The target is methylated-DNA-[protein]-cysteine S-methyltransferase from Pseudonocardia.

Target sequence: MTTTAGIRPTLVHDTTLGPVTLSASPQGLTRLRFGHPSDPARTSAPVAGSPEQRLLDRAVEELDEYLLGLRTDLEVPVDLSGVGPPHRAVLDALRQVGYGRTAAYAELARTAGLVTDGPRRAGAACARNPVLVVIPCHRIVASDGALTGYAGGLPIKRALLALERGQFSLDTAVPAG

Starting minibinder: NLVEEALEHFEKFEEKLSERAKRNFRNIMRQARERRRREEGGEEGGESEEERERKRARMEKFLRLFIRAMRRRERREQ

Every structure and every change in binding described here is a prediction, and none has been measured.

## Step 1: positions 21 and 61

What happens when binder alanine 21 goes to phenylalanine and lysine 61 to arginine? Predicted binding hardly moves, so the starting design remains the parent for the next step. On helix 2, Phe21 covers the target's Leu68, Gly69 and Leu70, where alanine had little reach. On helix 3, Arg61 rests against target Thr16 but gives up lysine's salt bridge to Asp14. Gain and loss may cancel.

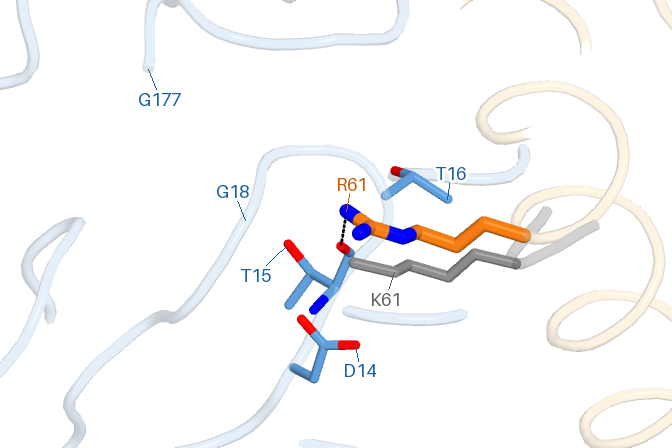
Lysine 61 to arginine near target Asp14 and Thr16, with the old side chain gray, the new one orange and target residues blue. Throughout, dashed lines are the polar contacts of just the one model drawn; only those that persist from model to model count as bonds in the text.

## Step 2: positions 24 and 27

How does helix 2 take asparagine 24 to glutamine and asparagine 27 to lysine? The variant ties with the parent in silico and is not kept. The asparagines hydrogen-bond to the target backbone at Leu163 and Gly166 to Phe168, while their longer replacements only graze the surface. These particular bonds seem dispensable.

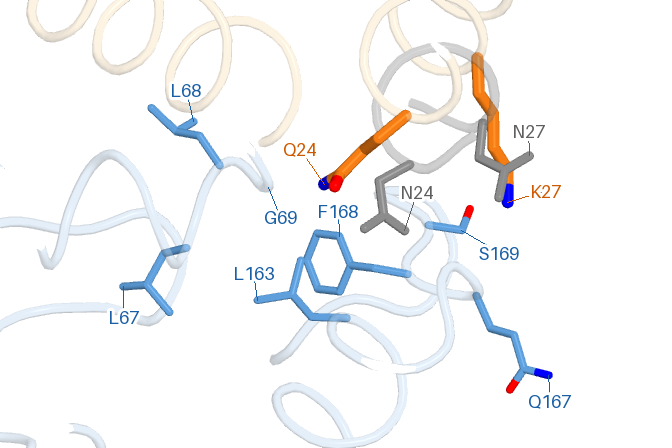
Asparagine 24 to glutamine and asparagine 27 to lysine, near target Leu163, Gln167 and Phe168.

## Step 3: positions 66 and 73

What about phenylalanine 66 to methionine and arginine 73 to aspartate, both on helix 3? This is a poorer predicted binder. Met66 contacts target Leu68 instead of Leu70, which the binder's Met70 also lets go of. Asp73 loses arginine's salt bridge to target Glu65 and its hydrogen bond to the Leu70 backbone. Uncovering that leucine and bringing an acid near Glu65 could both cost.

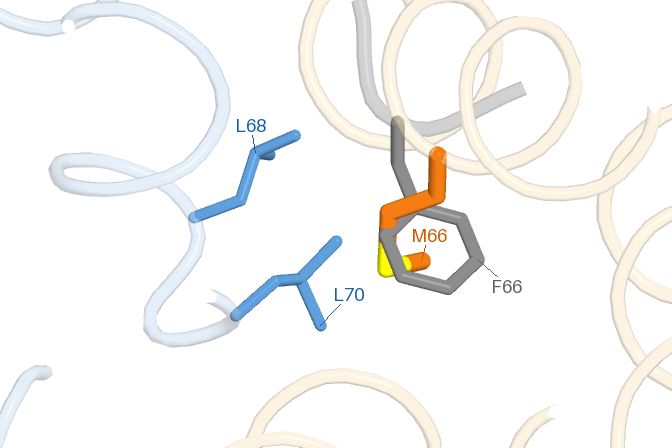
Phenylalanine 66 to methionine, beside target Leu68 and Leu70.

## Step 4: positions 65 and 70

How does helix 3 respond to leucine 65 to phenylalanine and methionine 70 to proline? The design underperforms badly in silico, with no reliable bound arrangement. In the parent, Leu65 lies against target Thr15 and Leu68, and Met70 against Leu70. Proline may disrupt the helix, or the ring may crowd its site, but there are no dependable new contacts to tell which.

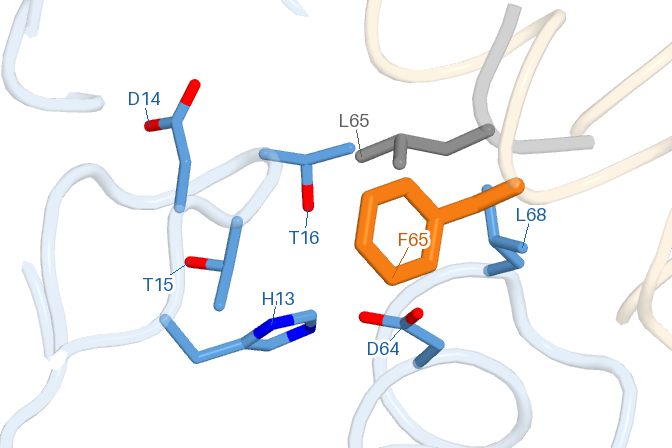
Leucine 65 to phenylalanine, overlaid on the parent's pose near target Thr15, Thr16 and Leu68.

## Step 5: positions 58 and 62

What follows from arginine 58 to serine and phenylalanine 62 to arginine, on helix 3? The pair underperforms the parent in silico. Ser58 preserves the hydrogen bond to the target's Leu170 backbone and adds one to Thr172. Phe62 sits among target Thr16, Leu68 and Leu170, whereas Arg62 leaves Leu68 for Phe168 and bonds to the Ser169 backbone. A charge probably suits this largely nonpolar patch poorly.

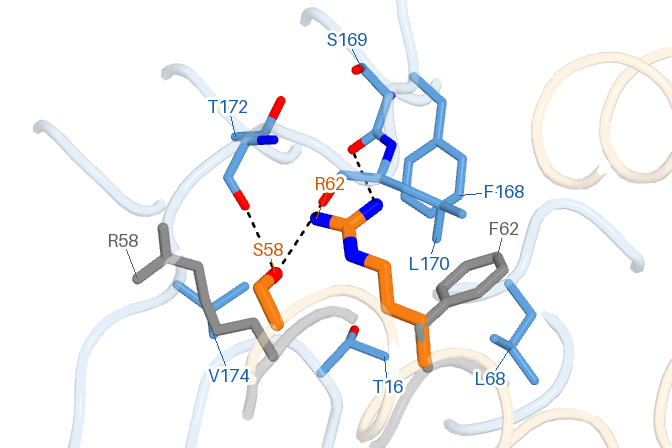
Phenylalanine 62 to arginine and arginine 58 to serine, near target Thr16, Leu170 and Thr172.

## Step 6: positions 20 and 55

Where do arginine 20 to glutamine and lysine 55 to arginine lead? Predicted binding stays level, and the parent stands. Gln20, on helix 2, still leans on target Tyr99 but drops the hydrogen bond to the Glu164 backbone. Arg55, on helix 3, retains the positive charge and the salt bridge to target Asp171.

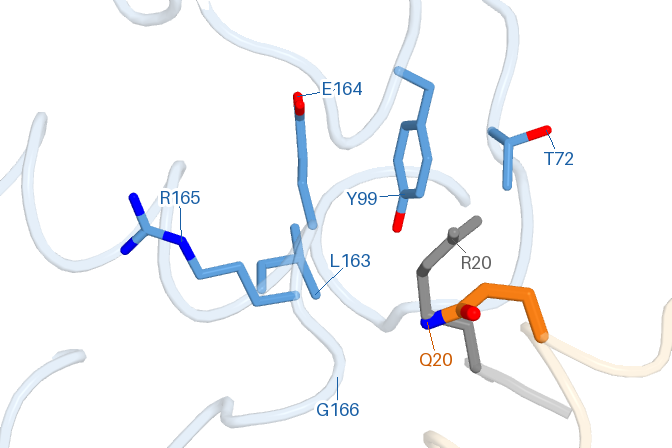
Arginine 20 to glutamine, near target Tyr99 and Glu164.

## Step 7: positions 21 and 62

What if alanine 21 goes to leucine and phenylalanine 62 to alanine? The result is a poorer predicted binder. Leu21 gains contact with target Leu70, but Ala62 scarcely reaches the target's Leu68 and Leu170. Removing the ring plausibly leaves a gap, though Leu21 may share the blame.

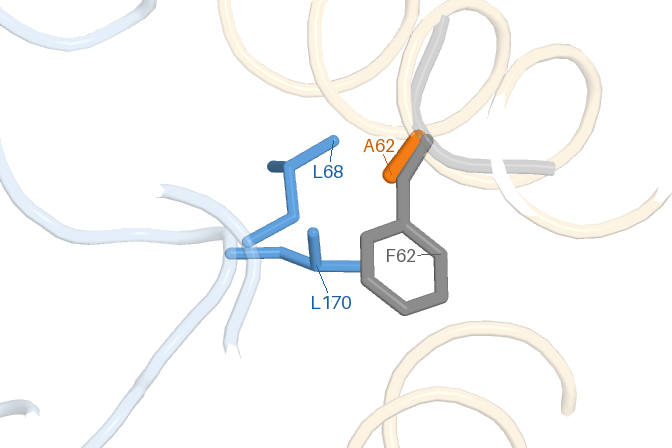
Phenylalanine 62 to alanine beside target Leu68 and Leu170, with the parent laid onto the new pose.

## Step 8: positions 23 and 62

How do arginine 23 to leucine and phenylalanine 62 to tyrosine compare? They match the parent in silico and are set aside. Leu23, on helix 2, settles against target Gly166, which arginine only brushes. Tyr62 keeps the ring's contacts with target Thr16, Leu68 and Leu170, so there seems to be room for a hydroxyl.

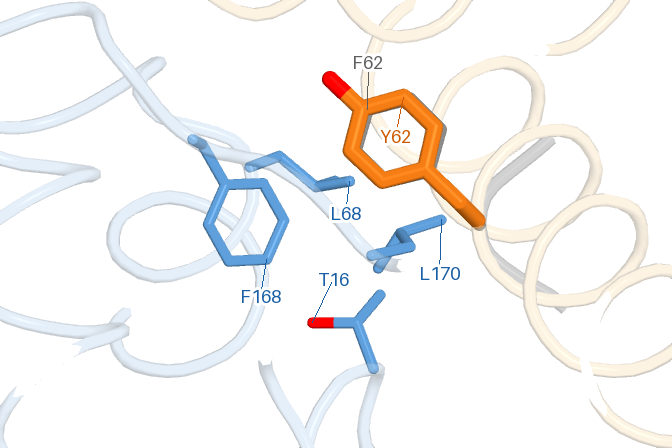
Phenylalanine 62 to tyrosine, among target Thr16, Leu68, Phe168 and Leu170.

## Step 9: positions 21 and 72

What does alanine 21 to leucine do alongside arginine 72 to glutamine? This variant underperforms in silico. Leu21 again meets target Leu70. On helix 3, neutral Gln72 loses arginine's salt bridge to target Asp64 and most of its contact with Glu61. The missing charge is a likely cause, although both designs with Leu21 fall behind.

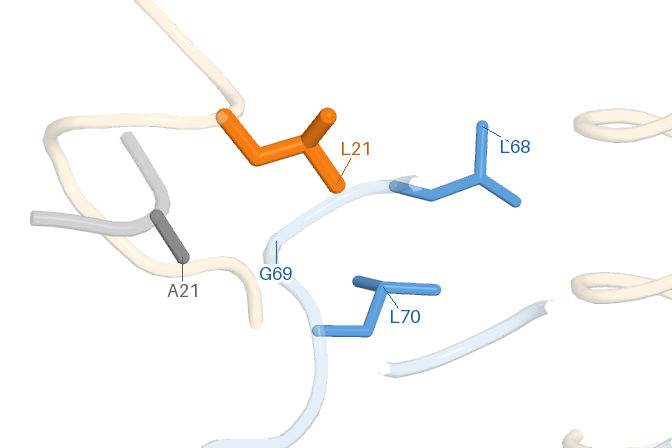
Alanine 21 to leucine, near target Leu68, Gly69 and Leu70.

## Step 10: positions 31 and 69

What comes of glutamine 31 to asparagine and alanine 69 to methionine? Together they make a poorer predicted binder. Asn31, on helix 2, still hydrogen-bonds to target Ser169 but no longer lies against it. Met69, on helix 3, extends beyond alanine's reach to target Asp64, Glu65, Leu68 and Leu70, and the binder's Arg73 loses its salt bridge to Glu65. The added bulk may intrude on those acids.

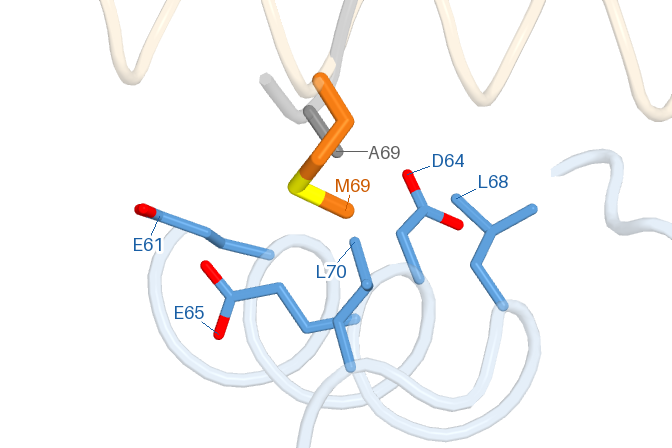
Alanine 69 to methionine, near target Asp64, Glu65, Leu68 and Leu70.

## Step 11: positions 58 and 73

How does the binder fare with arginine 58 to histidine and arginine 73 to methionine? It outperforms the parent in silico, and both mutations are carried forward. His58 trades the bond to the target's Leu170 backbone for one to Thr16's, and nestles against Thr16 and Ala173. Met73 exchanges arginine's polar links for nonpolar contact with target Leu70. Elsewhere, binder Arg35 pairs with target Asp171. Closer packing may explain the gain, but neither mutation is tested alone.

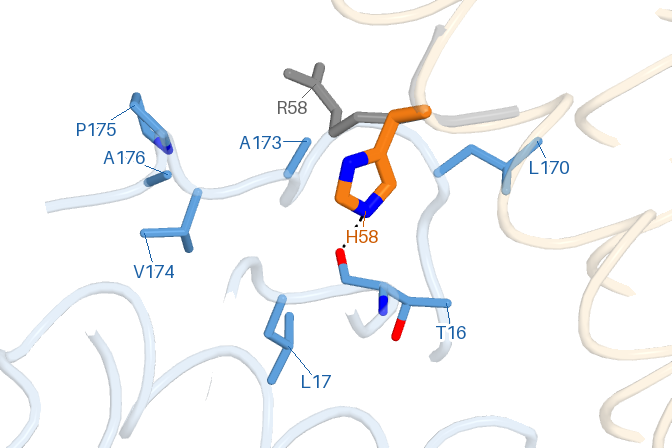
Arginine 58 to histidine, near target Thr16, Leu170 and Ala173.

## Step 12: positions 24 and 62

On this new parent, what is the effect of asparagine 24 to leucine and phenylalanine 62 to leucine? The variant is a much poorer predicted binder. Asn24 now touches the target only lightly, and Leu24 lies against target Phe168. Leu62 keeps the ring's partners, while binder His58 loses its hydrogen bond and Gln31 and Lys55 loosen. These contacts do not explain so large a drop.

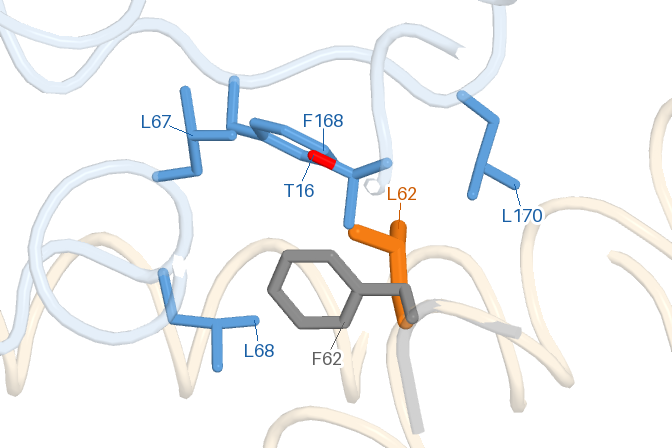
Phenylalanine 62 to leucine, among target Thr16, Leu68 and Leu170.

## Step 13: positions 59 and 65

What changes with methionine 59 to leucine and leucine 65 to histidine, on helix 3? Predicted binding is essentially unchanged, and neither is adopted. Leu59 takes over methionine's nonpolar contact with target Leu170. His65 covers target Thr15, Thr16 and Leu68 as leucine does, so this site appears to accept a small polar ring.

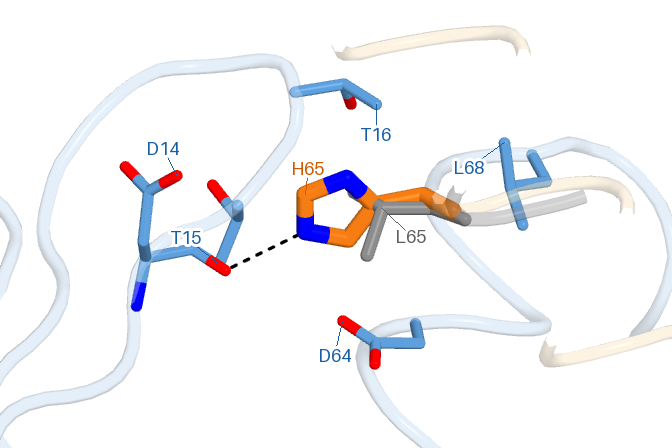
Leucine 65 to histidine, near target Thr15, Thr16 and Leu68.

## Step 14: positions 20 and 62

What results from arginine 20 to threonine and phenylalanine 62 to asparagine? The design underperforms its parent in silico. Short Thr20 loses arginine's hold on target Tyr99 and the hydrogen bond it now makes to the Gly69 backbone. Asn62 still touches target Thr16 and Leu170, but its polar amide is probably a weak partner for leucine.

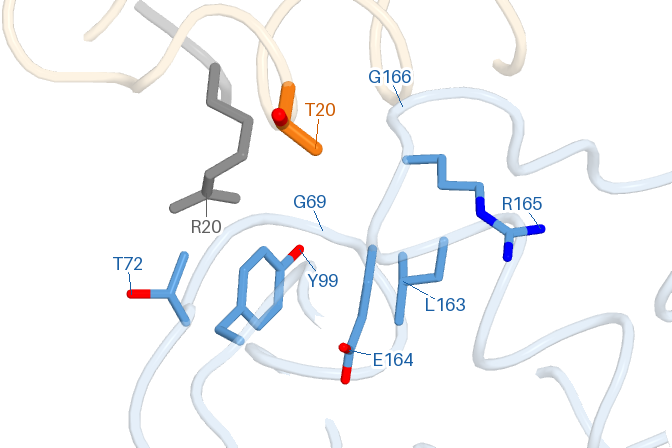
Arginine 20 to threonine, near target Gly69, Tyr99 and Glu164.

## Step 15: positions 27 and 62

How about asparagine 27 to valine with phenylalanine 62 to lysine? A far poorer predicted binder emerges. Val27 cannot replace asparagine's hydrogen bond to the target's Phe168 backbone and makes no lasting contact. Lys62 takes the same partners as Arg62 in step 5, again suggesting a cost for charge beside target Phe168 and Leu170.

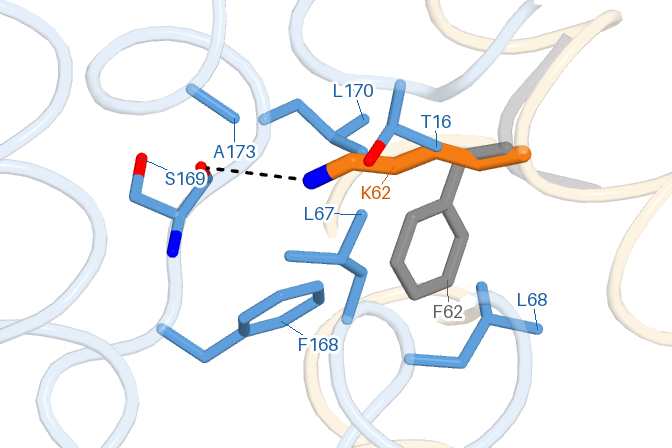
Phenylalanine 62 to lysine, near target Thr16, Phe168, Ser169 and Leu170.

## Step 16: positions 20 and 55

What do arginine 20 to isoleucine and lysine 55 to histidine bring? The variant is on a par with the parent in silico and is not retained. Ile20 lies against target Tyr99 and Glu164, and His55 replaces the salt bridge to target Asp171 with a hydrogen bond. With step 6, this suggests that reaching Tyr99 matters more than charge at position 20.

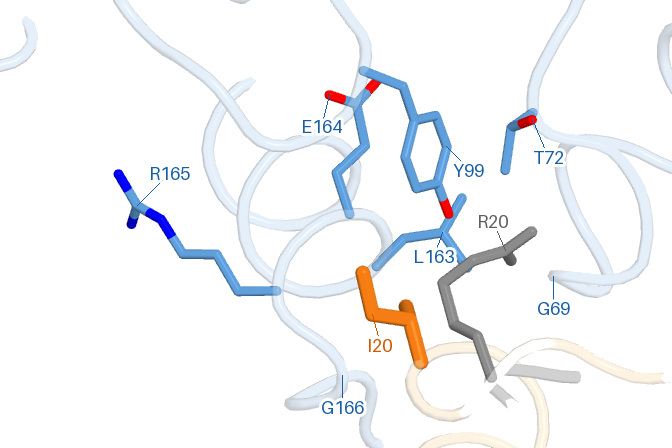
Arginine 20 to isoleucine, near target Tyr99 and Glu164.

## Step 17: positions 27 and 54

What happens with asparagine 27 to arginine and arginine 54 to glutamine? Predicted binding holds steady, so the parent stays. Arg27 keeps the bond to the target's Phe168 backbone, adds one to Gly166 and lies along Gln167. Gln54, on helix 3, loses only a faint touch on target Pro175. The extra contacts bring no evident gain.

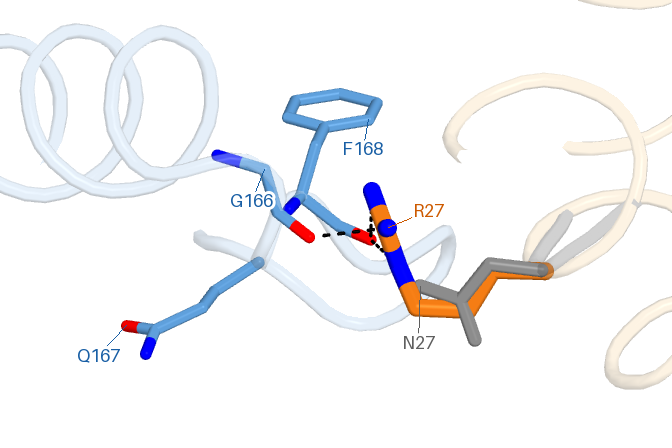
Asparagine 27 to arginine, beside target Gly166, Gln167 and Phe168.

## Step 18: positions 14 and 62

How do glutamate 14 to glutamine and phenylalanine 62 to valine fare? They give a better predicted binder, and both are kept. Position 14, on helix 1, has no stable target contact before or after. Val62 keeps target Thr16 and Leu170 and swaps Leu68 for Phe168, while binder Asn24 and Lys61 gain bonds to the target backbone at Leu68 and Thr15. Compact, branched valine may seat the helix better, though removing the charge at 14 could also help against this acidic surface.

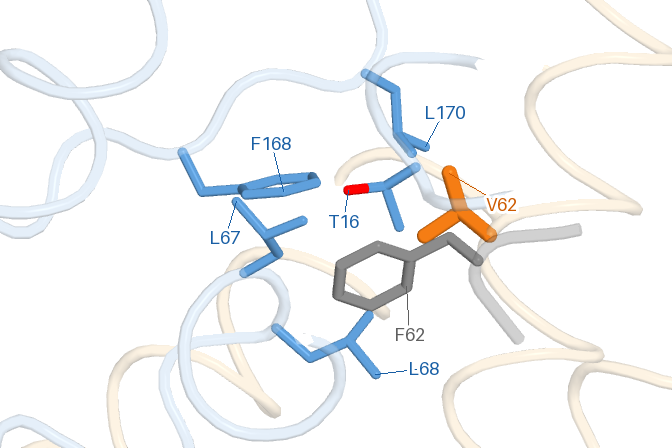
Phenylalanine 62 to valine, among target Thr16, Leu68, Phe168 and Leu170.

## What the target asks of a binder

The best design combines Gln14, His58, Val62 and Met73. It far outperforms the starting design in silico, with a confidently predicted interface.

Final minibinder: NLVEEALEHFEKFQEKLSERAKRNFRNIMRQARERRRREEGGEEGGESEEERERKRAHMEKVLRLFIRAMRRMERREQ

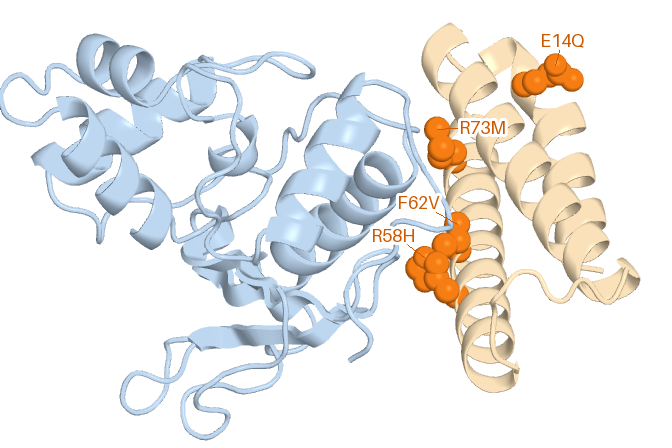
The final complex, with the target pale blue, the binder pale orange and side chains that differ from the start as orange spheres.

The predictions favor nonpolar cover for the target's Leu68 and Leu70, supplied by binder Phe66, Met70 and Met73, and for its Phe168 and Leu170, supplied by Ile28, Met59 and Val62. Position 62 is selective: valine appears in the best design and phenylalanine and tyrosine are tolerated, but designs with alanine, asparagine, arginine, lysine or even leucine fall behind, always alongside a second mutation.

Around this core, they favor positive side chains at binder positions 35, 61 and 72, facing target Asp171, Asp14 and the Glu61 and Asp64 pair. Binder positions 24, 27 and 31 suit polar groups that can bond to the target backbone. Position 20 needs enough reach for target Tyr99, and position 65 takes leucine or histidine against target Thr15 and Thr16.

The predictions argue against charge at binder position 62, an acid at 73 and proline within helix 3 and, more tentatively, against added bulk at 69 or loss of the charge at 72.